# Side chains at the interface of a nanobody and a Pseudomonas response regulator

The target was a response regulator from Pseudomonas.

Target sequence: MTEHKVAILLIEDDIATQILVRDVLECSGYTCTTVGSAEAGMRLLEAFKPALILLDINLPGMDGVTAARQLKSAPQTRSIKLIGMSAHALINEISQIETADFDDFITKPFSYKALLQVVEAQLAKS

Starting nanobody (VHH): EVQLVESGGGVVQPGGSLRLSCVASRIIDDNWYMAWYRQTPGNQRDWLATILSDSVKQYADSVKGRFTVSRDNAKNTVYLQMNSLRPEDTALYYCRDIVRDYWGQGTLVTVSS

Computed backbone of the complex, before any changes:
């Protein structure tokens, strides 16, 4: 019998961050699929429905704020929990309207404990 | 560039089985995320199954329990095992490299008595 783990999508261009987040989440019993751009993430979400998305706000090409707005606009993805990942200074510069598209945020740099706490809290609100 | 070639289509009776193959010309990186779709004339392509790893697979409700997706990374190949086939499964079947948005040419499956 194959057990189904809770699936998380990470949209993050930095490879070191991808490795760190994947390692933390997988050690805690989640699966973590990674893509390096918002565009790749949007394509994946046409054919894959994770329980939660971790989205770096500072991405090349389409930025994370634009991606979040599109995800919340579409019926297929609007119900998926969306956690923004950003440096503290960038979060302070984002408008109240733009932050409304995220269910929560985590500030870089983050500890693995902080990451797991935010993820677990959002998954519990299902 | 990645080229995708499907094979294994054919004519089968209702209740029969087929295994489709999708061979990729190469794997570009670790993000080899593949899906199967099918299309009938005059309709959009319907998503059927996705494989992101050996442990991360998802299926459309219409095929869940009957179709199984798998892959062999050493052969750059993704498979769709189709069991308990029905006439409504008649379609052109495509594989897709999701991240890069490459599509194969399709392989025809016909289910008829």
């Amino acid at each position: 019998m194959t057990e189904h783990k809770v699936a998380i999508l990470l949209i993050e261009d930095d490879i070191a961050t991808q490795i760190l987040v994947r390692d933390v989440l997988e050690c805690s019993g989640y699966t973590c699929t990674t893509v390096g751009s918002a565009e790749a993430g949007m394509r994946l979400l046409e054919a894959f429905k994770p329980a939660l998305i971790l989205l770096d706000i500072n991405l090349p090409g389409m930025d994370g704020v634009t991606a979040a707005r599109q995800l919340k606009s579409a019926p297929q993805t609007r119900s998926i929990k969306l956690i923004g990942m950003s440096a503290h200074a960038l979060i302070n510069e984002i408008s109240q309207i733009e932050t409304a598209d995220f269910d929560d945020f985590i500030t870089k740099p983050f500890s693995y404990k902080a990451l797991l706490q935010v993820v677990e809290a959002q998954l519990a609100k299902s | 560039e990645v080229q995708l070639v499907e094979s294994g289509g054919g004519v089968v009776q209702p209740g029969g089985s087929l295994r489709l193959s999708c061979v990729a010309s190469r794997i570009i990186d670790d993000n080899w995320y593949m899906a199967w779709y099918r299309q009938t004339p005059g309709n959009q392509r319907d998503w059927l199954a996705t494989i992101l790893s050996d442990s991360v697979k998802q299926y459309a409700d219409s095929v869940k329990g009957r179709f199984t997706v798998s892959r062999d990374n050493a052969k750059n190949t993704v498979y769709l095992q189709m069991n308990s086939l029905r006439p409504e499964d008649t379609a052109l079947y495509y594989c897709r490299d999701i991240v890069r948005d490459y599509w194969g040419q399709g392989t025809l499956v016909t289910v008829s008595s």

All structures and outcomes here were computed, and none was measured experimentally.

## The three CDRs and the target's strand and helix

The first variant, N31D in CDR1 (numbered sequentially along the chain), left predicted affinity about the same. Asn31 had only grazed target Thr34, and the aspartate made no lasting contact, so there was probably little to lose. The starting design remained the parent.

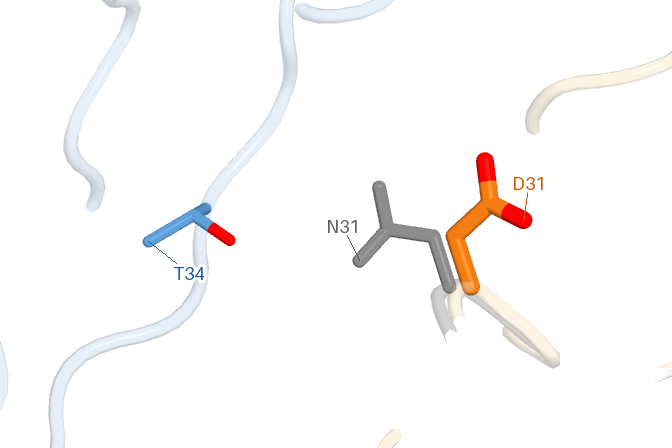
N31D beside target Thr34, with the old side chain gray, the new one orange and the target blue. These views use one predicted model apiece and draw its polar contacts as dashes; the description keeps to bonds found in a majority of the models.

V56Y in CDR2 was predicted to destabilize the complex. Val56 had rested against target Thr31 and Phe48, whereas the tyrosine variant could not be placed reliably. An aromatic ring may have been too large for that space.

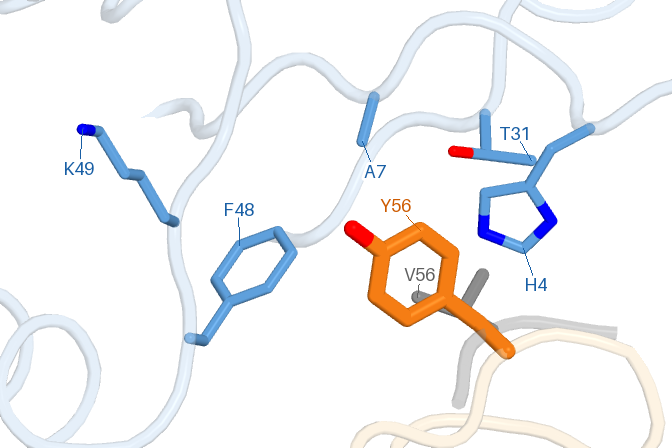
V56Y with target Thr31, Phe48 and Lys49.

With V99I in CDR3, predicted affinity rose, and this variant became the parent. Both residues lay against target Ala40 and made a backbone hydrogen bond to target Arg43. The unchanged contacts did not explain the gain, though isoleucine's extra carbon may have filled the space beside the helix more snugly.

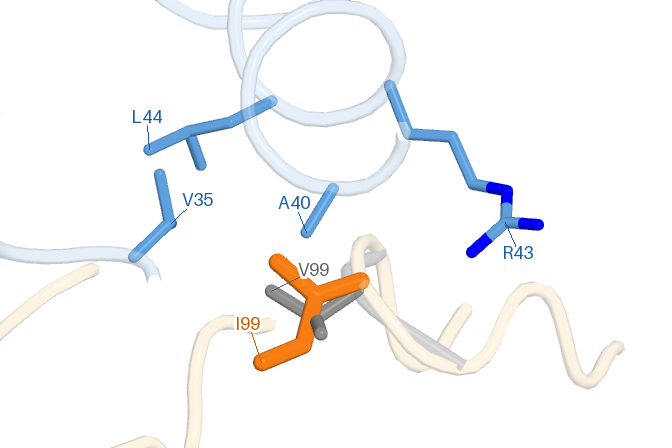
V99I with target Val35, Ala40, Arg43 and Leu44.

Y33L in CDR1 was level with the parent by the score and was not kept. Leucine preserved the packing against target Thr33 and Leu44 but lost tyrosine's hydrogen bond to the backbone of target Thr34. Among several nearby adjustments, binder Asn31 bonded to that backbone instead, perhaps compensating.

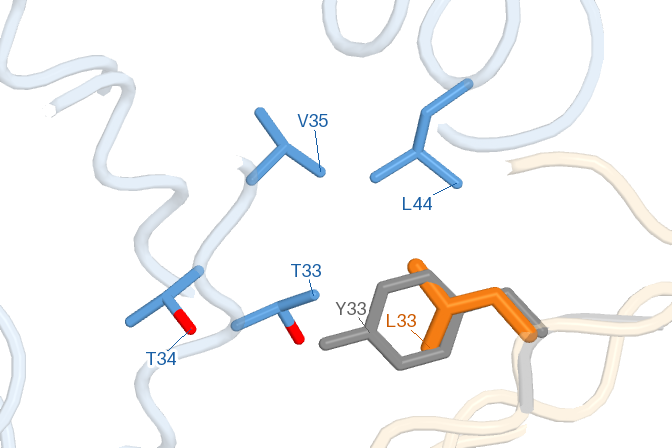
Y33L with target Thr33, Thr34 and Leu44.

I99F sent predicted affinity down sharply. Ile99 had fitted against target Ala40, but with phenylalanine no convincing binding arrangement emerged. A site that accepted one extra carbon apparently could not take a rigid ring.

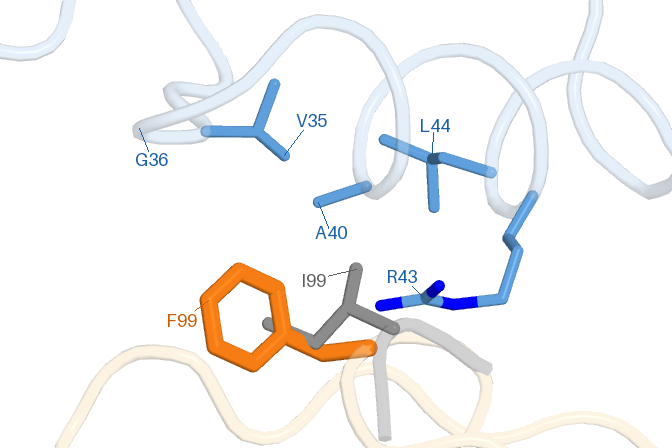
I99F with target Val35, Gly36, Ala40 and Arg43.

I99L was inferior by the score. Leucine retained both the contact with target Ala40 and the backbone hydrogen bond to target Arg43, so the contacts offered no explanation. Shape may have mattered, since isoleucine and valine branch next to the backbone and leucine one carbon farther out.

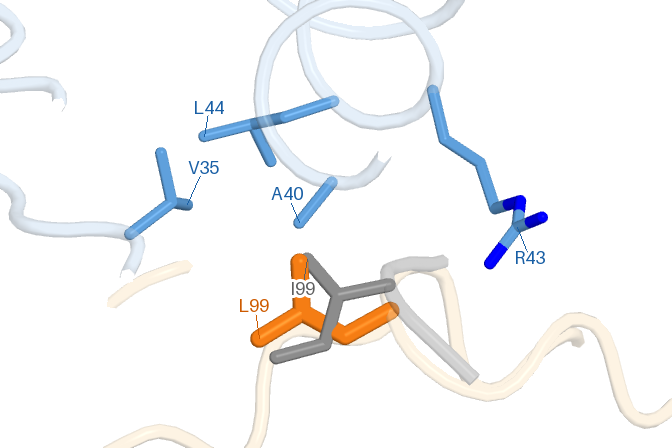
I99L with target Ala40, Arg43 and Leu44.

T50L/D101T, spanning CDR2 and CDR3, was predicted to destabilize the complex severely. In the parent, Thr50 had touched target Ala47 and hydrogen-bonded to its backbone, while binder Asp101 lay against target Arg43. The variant had no dependable pose. Losing either the hydroxyl or the negative charge beside arginine could have been responsible.

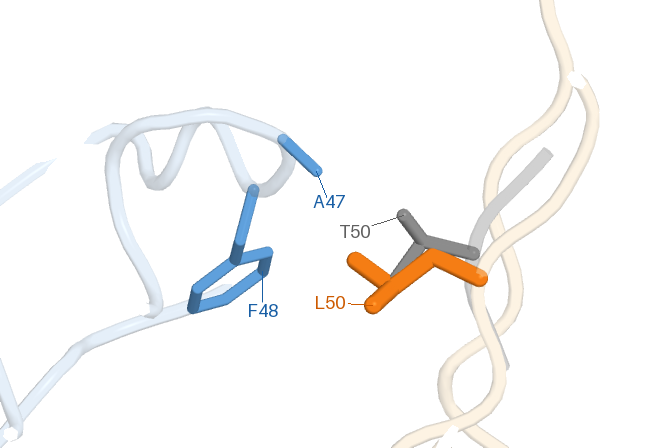
T50L with target Ala47 and Phe48.

## CDR2 and the charged rim

S55R in CDR2 raised predicted affinity greatly and joined V99I in the parent. Serine had made no persistent contact, whereas the much longer arginine reached target Glu26 and formed a salt bridge. It also came near the positively charged target Lys5, but the new attraction presumably outweighed that repulsion.

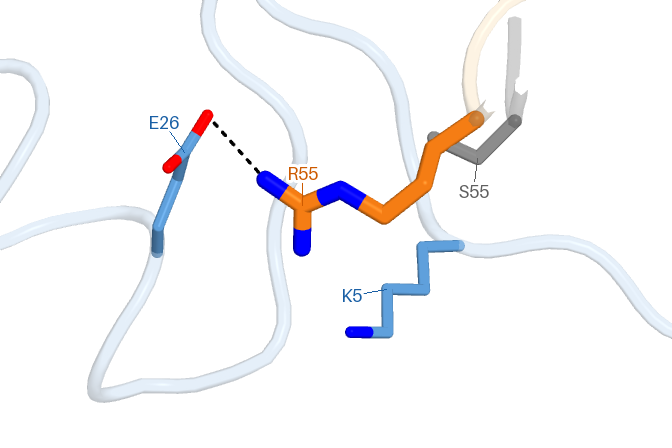
S55R with target Lys5 and Glu26.

After L52I, also in CDR2, predicted affinity was essentially unchanged, and the parent stayed. Leu52 had touched target Thr33, Leu44 and Phe48. Isoleucine gave up Leu44 but held the others, suggesting that either isomer could cover this largely hydrophobic patch.

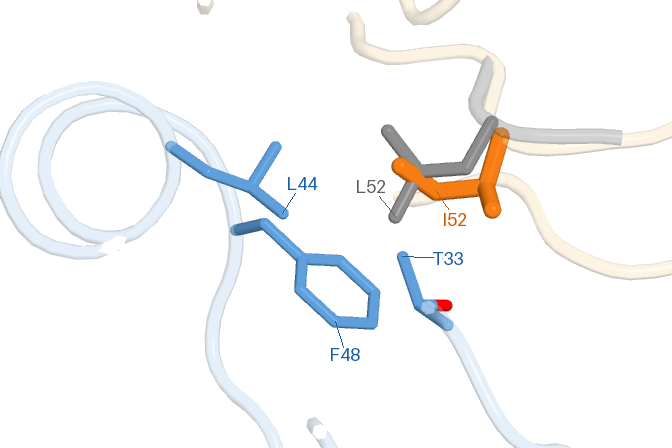
L52I with target Thr33, Leu44 and Phe48.

Predicted affinity fell with S53N/R96T. In CDR2, Asn53 just brushed target Thr33, where serine had had no regular partner. In CDR3, Thr96 lost arginine's salt bridge to target Glu46 and made no replacement contact. The broken bridge was a possible cause, but this pair could not separate the two substitutions.

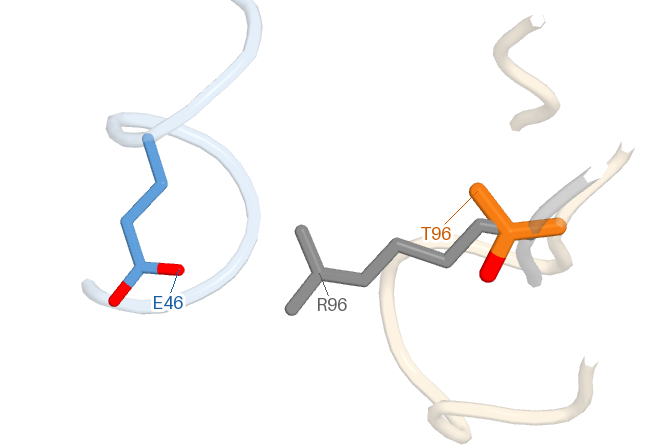
R96T with target Glu46.

R55G/I99M was far inferior by the score and gave no trustworthy pose. Glycine removed the side chain that had reached target Glu26, while flexible methionine replaced the branched residue against target Ala40. Both earlier gains were thus disturbed, and the share of each in the loss was unknown.

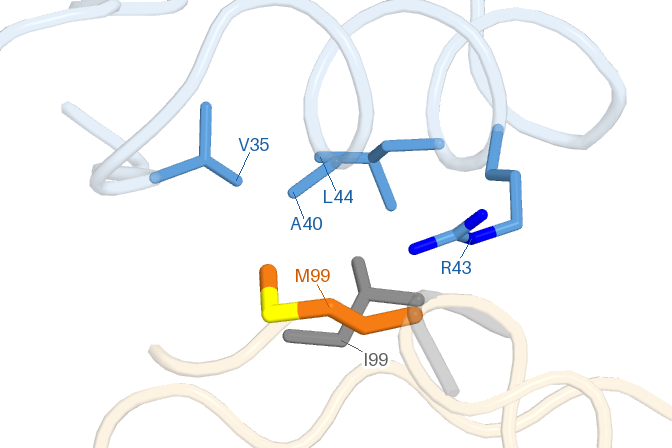
I99M, laid onto the parent's pose, with target Ala40, Arg43 and Leu44.

## The hydrophobic centre

For Y33L/L52N, predicted affinity was lower. The nanobody shifted: its Leu33 met target Leu44 and Phe48, losing tyrosine's contacts with target Thr33 and Thr34, and its Asn52 traded hydrophobic packing for a hydrogen bond to target Thr31. CDR1 gained hydrogen bonds elsewhere, but CDR3 lost its contacts with target Glu46 and Ala40. Changing both central residues may have loosened the packing that set the orientation.

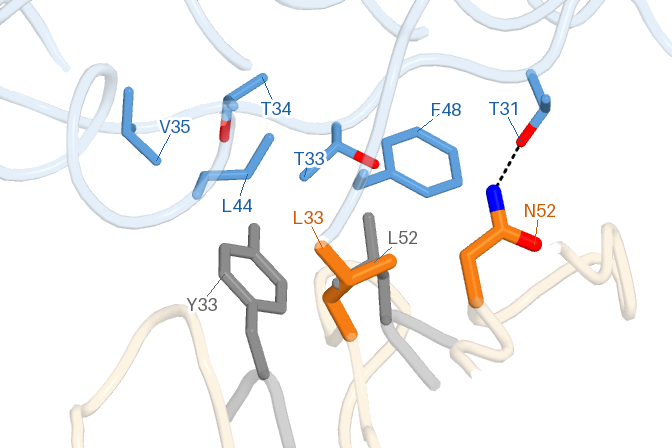
Y33L/L52N with target Thr31, Thr33, Leu44 and Phe48.

I98L in CDR3 was predicted to destabilize the complex. Ile98 had lain across target Arg43, Leu44 and Ala47. Leucine kept the latter two and made a backbone hydrogen bond to Arg43, but neighbouring binder Ile99 came away from target Ala40. The altered branching probably changed how the loop sat on the helix.

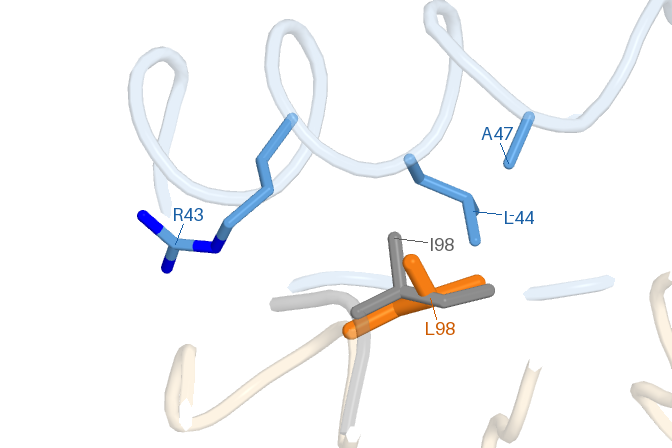
I98L with target Arg43, Leu44 and Ala47.

With V56L, predicted affinity fell steeply. Valine had spanned target Thr31 and Phe48, and leucine touched only Phe48. That change seemed small for so large a penalty, but together with the tyrosine result it suggested a need for a compact side chain.

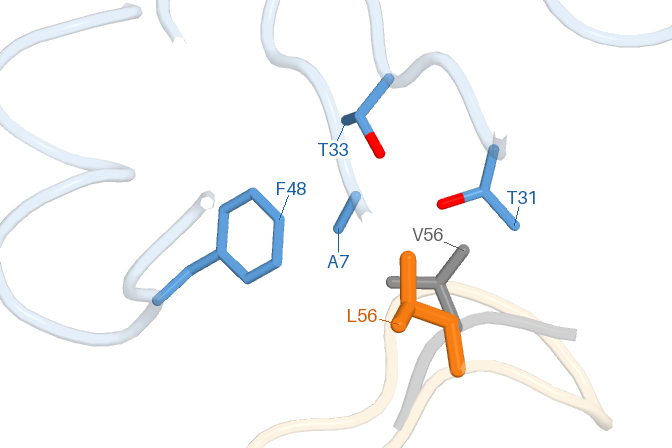
V56L with target Thr31, Thr33 and Phe48.

I99L, now made in the parent carrying Arg55, was again inferior by the score. Leucine kept the interactions with target Ala40 and Arg43 and even added one with target Val35. Touching more residues evidently did not make up for whatever isoleucine's shape provided.

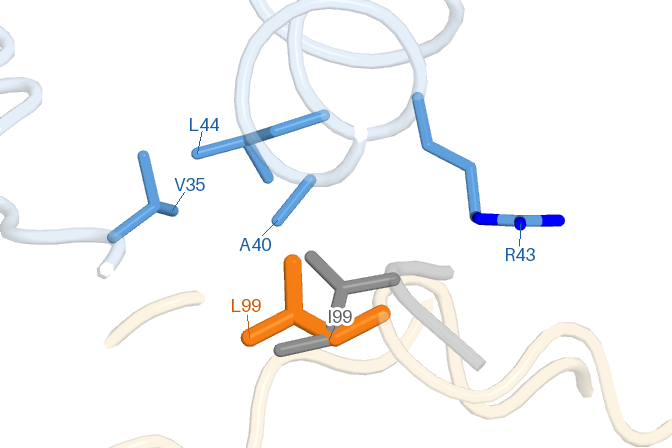
I99L with target Val35, Ala40 and Arg43.

A35L in CDR1 gave a much lower predicted affinity. Alanine had scarcely reached target Ala47, and leucine pressed against it. Meanwhile binder Tyr33 lost target Leu44, and binder Ile99 lost target Ala40. The added bulk may have acted as a wedge between the surfaces.

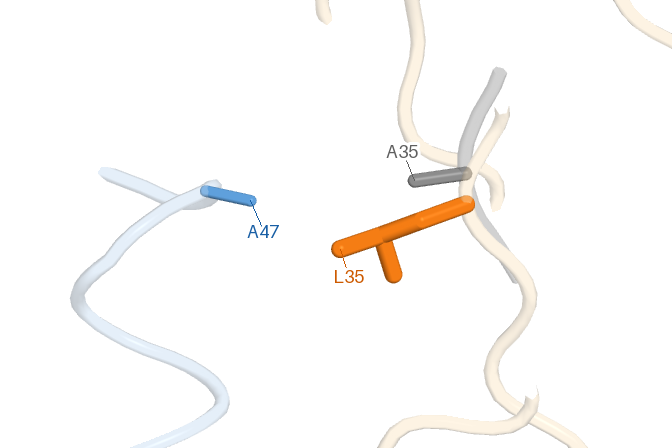
A35L with target Ala47.

## Around the end of the target helix

L52I/R96T was predicted to stabilize the complex and became the parent. Ile52 held target Thr33 and Phe48 without Leu44, binder Thr96 gave up the salt bridge to target Glu46, and binder Gln58 gained packing against target Lys49. Since L52I alone had been neutral, R96T appeared to help in its company, for reasons the contacts left unclear. The bridge was dispensable here, which cast doubt on it as the cause of the S53N/R96T loss.

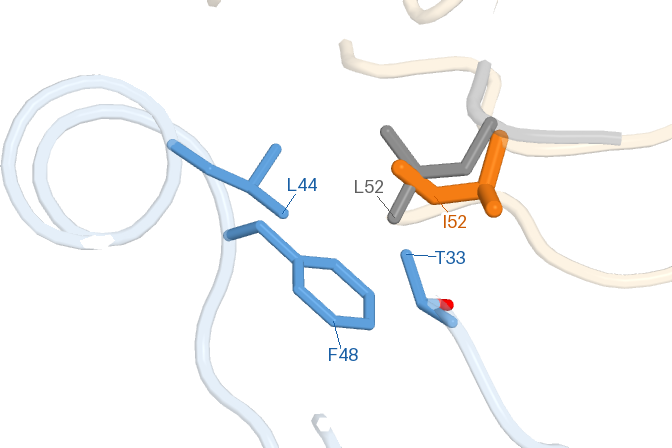
L52I with target Thr33, Leu44 and Phe48.

Q58R/D101E lowered predicted affinity drastically. Gln58 had lain against target Phe48 and Lys49, hydrogen-bonding to the latter's backbone, and binder Asp101 had met target Arg43. The variant could not be positioned with confidence. Arginine may have been repelled by the target's nearby lysines, or the longer glutamate may have fitted poorly.

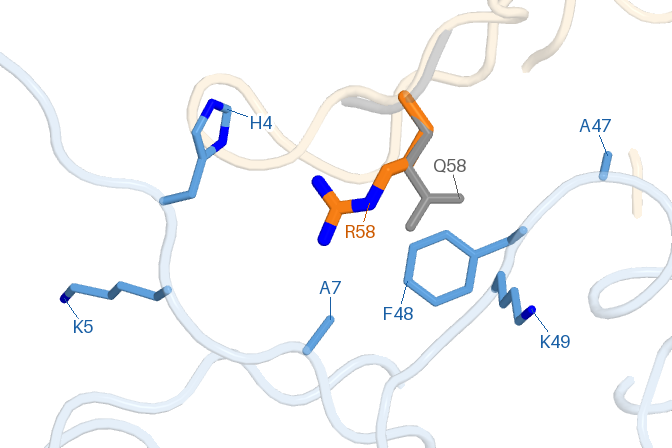
Q58R, laid onto the parent's pose, with target Lys5, Phe48 and Lys49.

## The whole interface

The best design carried L52I/S55R/R96T/V99I. It was far superior to the start by the score, and its interface was modelled with confidence.

Final sequence: EVQLVESGGGVVQPGGSLRLSCVASRIIDDNWYMAWYRQTPGNQRDWLATIISDRVKQYADSVKGRFTVSRDNAKNTVYLQMNSLRPEDTALYYCTDIIRDYWGQGTLVTVSS

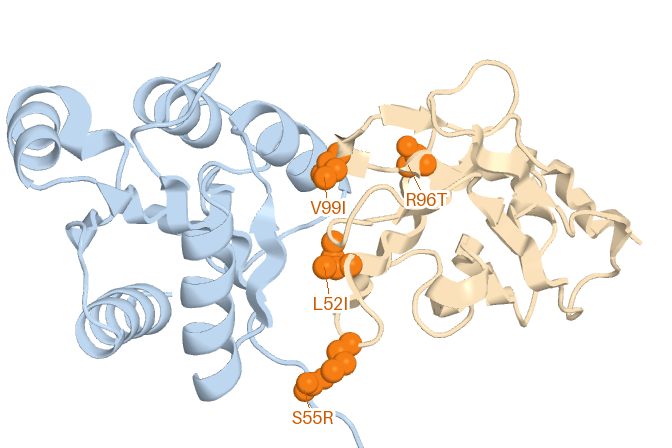
The final complex, with the target pale blue, the binder pale orange and the side chains that differ from the start as orange spheres.

The predictions favored closely fitted, beta-branched hydrophobic residues on the binder: Val56 against target Thr31 and Phe48, Ile98 against target Leu44 and Ala47, and Ile99 against target Ala40. Binder position 52 accepted leucine or isoleucine, and position 33 tyrosine or, as a lone substitution, leucine.

Around this centre, the favored design used its Tyr33, Trp47, Thr50 and Gln58 to hydrogen-bond to the target backbone, and kept its Asp101 beside target Arg43. Arginine at binder position 55 gave the largest predicted gain, although its bridge to target Glu26 was absent from the final model, leaving the mechanism uncertain. Binder position 96 needed no charge alongside Ile52.

The predictions disfavored extra bulk at binder positions 35 and 56, a ring at 99, and leucine in place of isoleucine at 98 or 99. They also argued against the paired changes involving binder Thr50, Gln58 and Asp101, without singling any out. On this surface, matching side-chain shape appeared to count for more than adding hydrophobic bulk.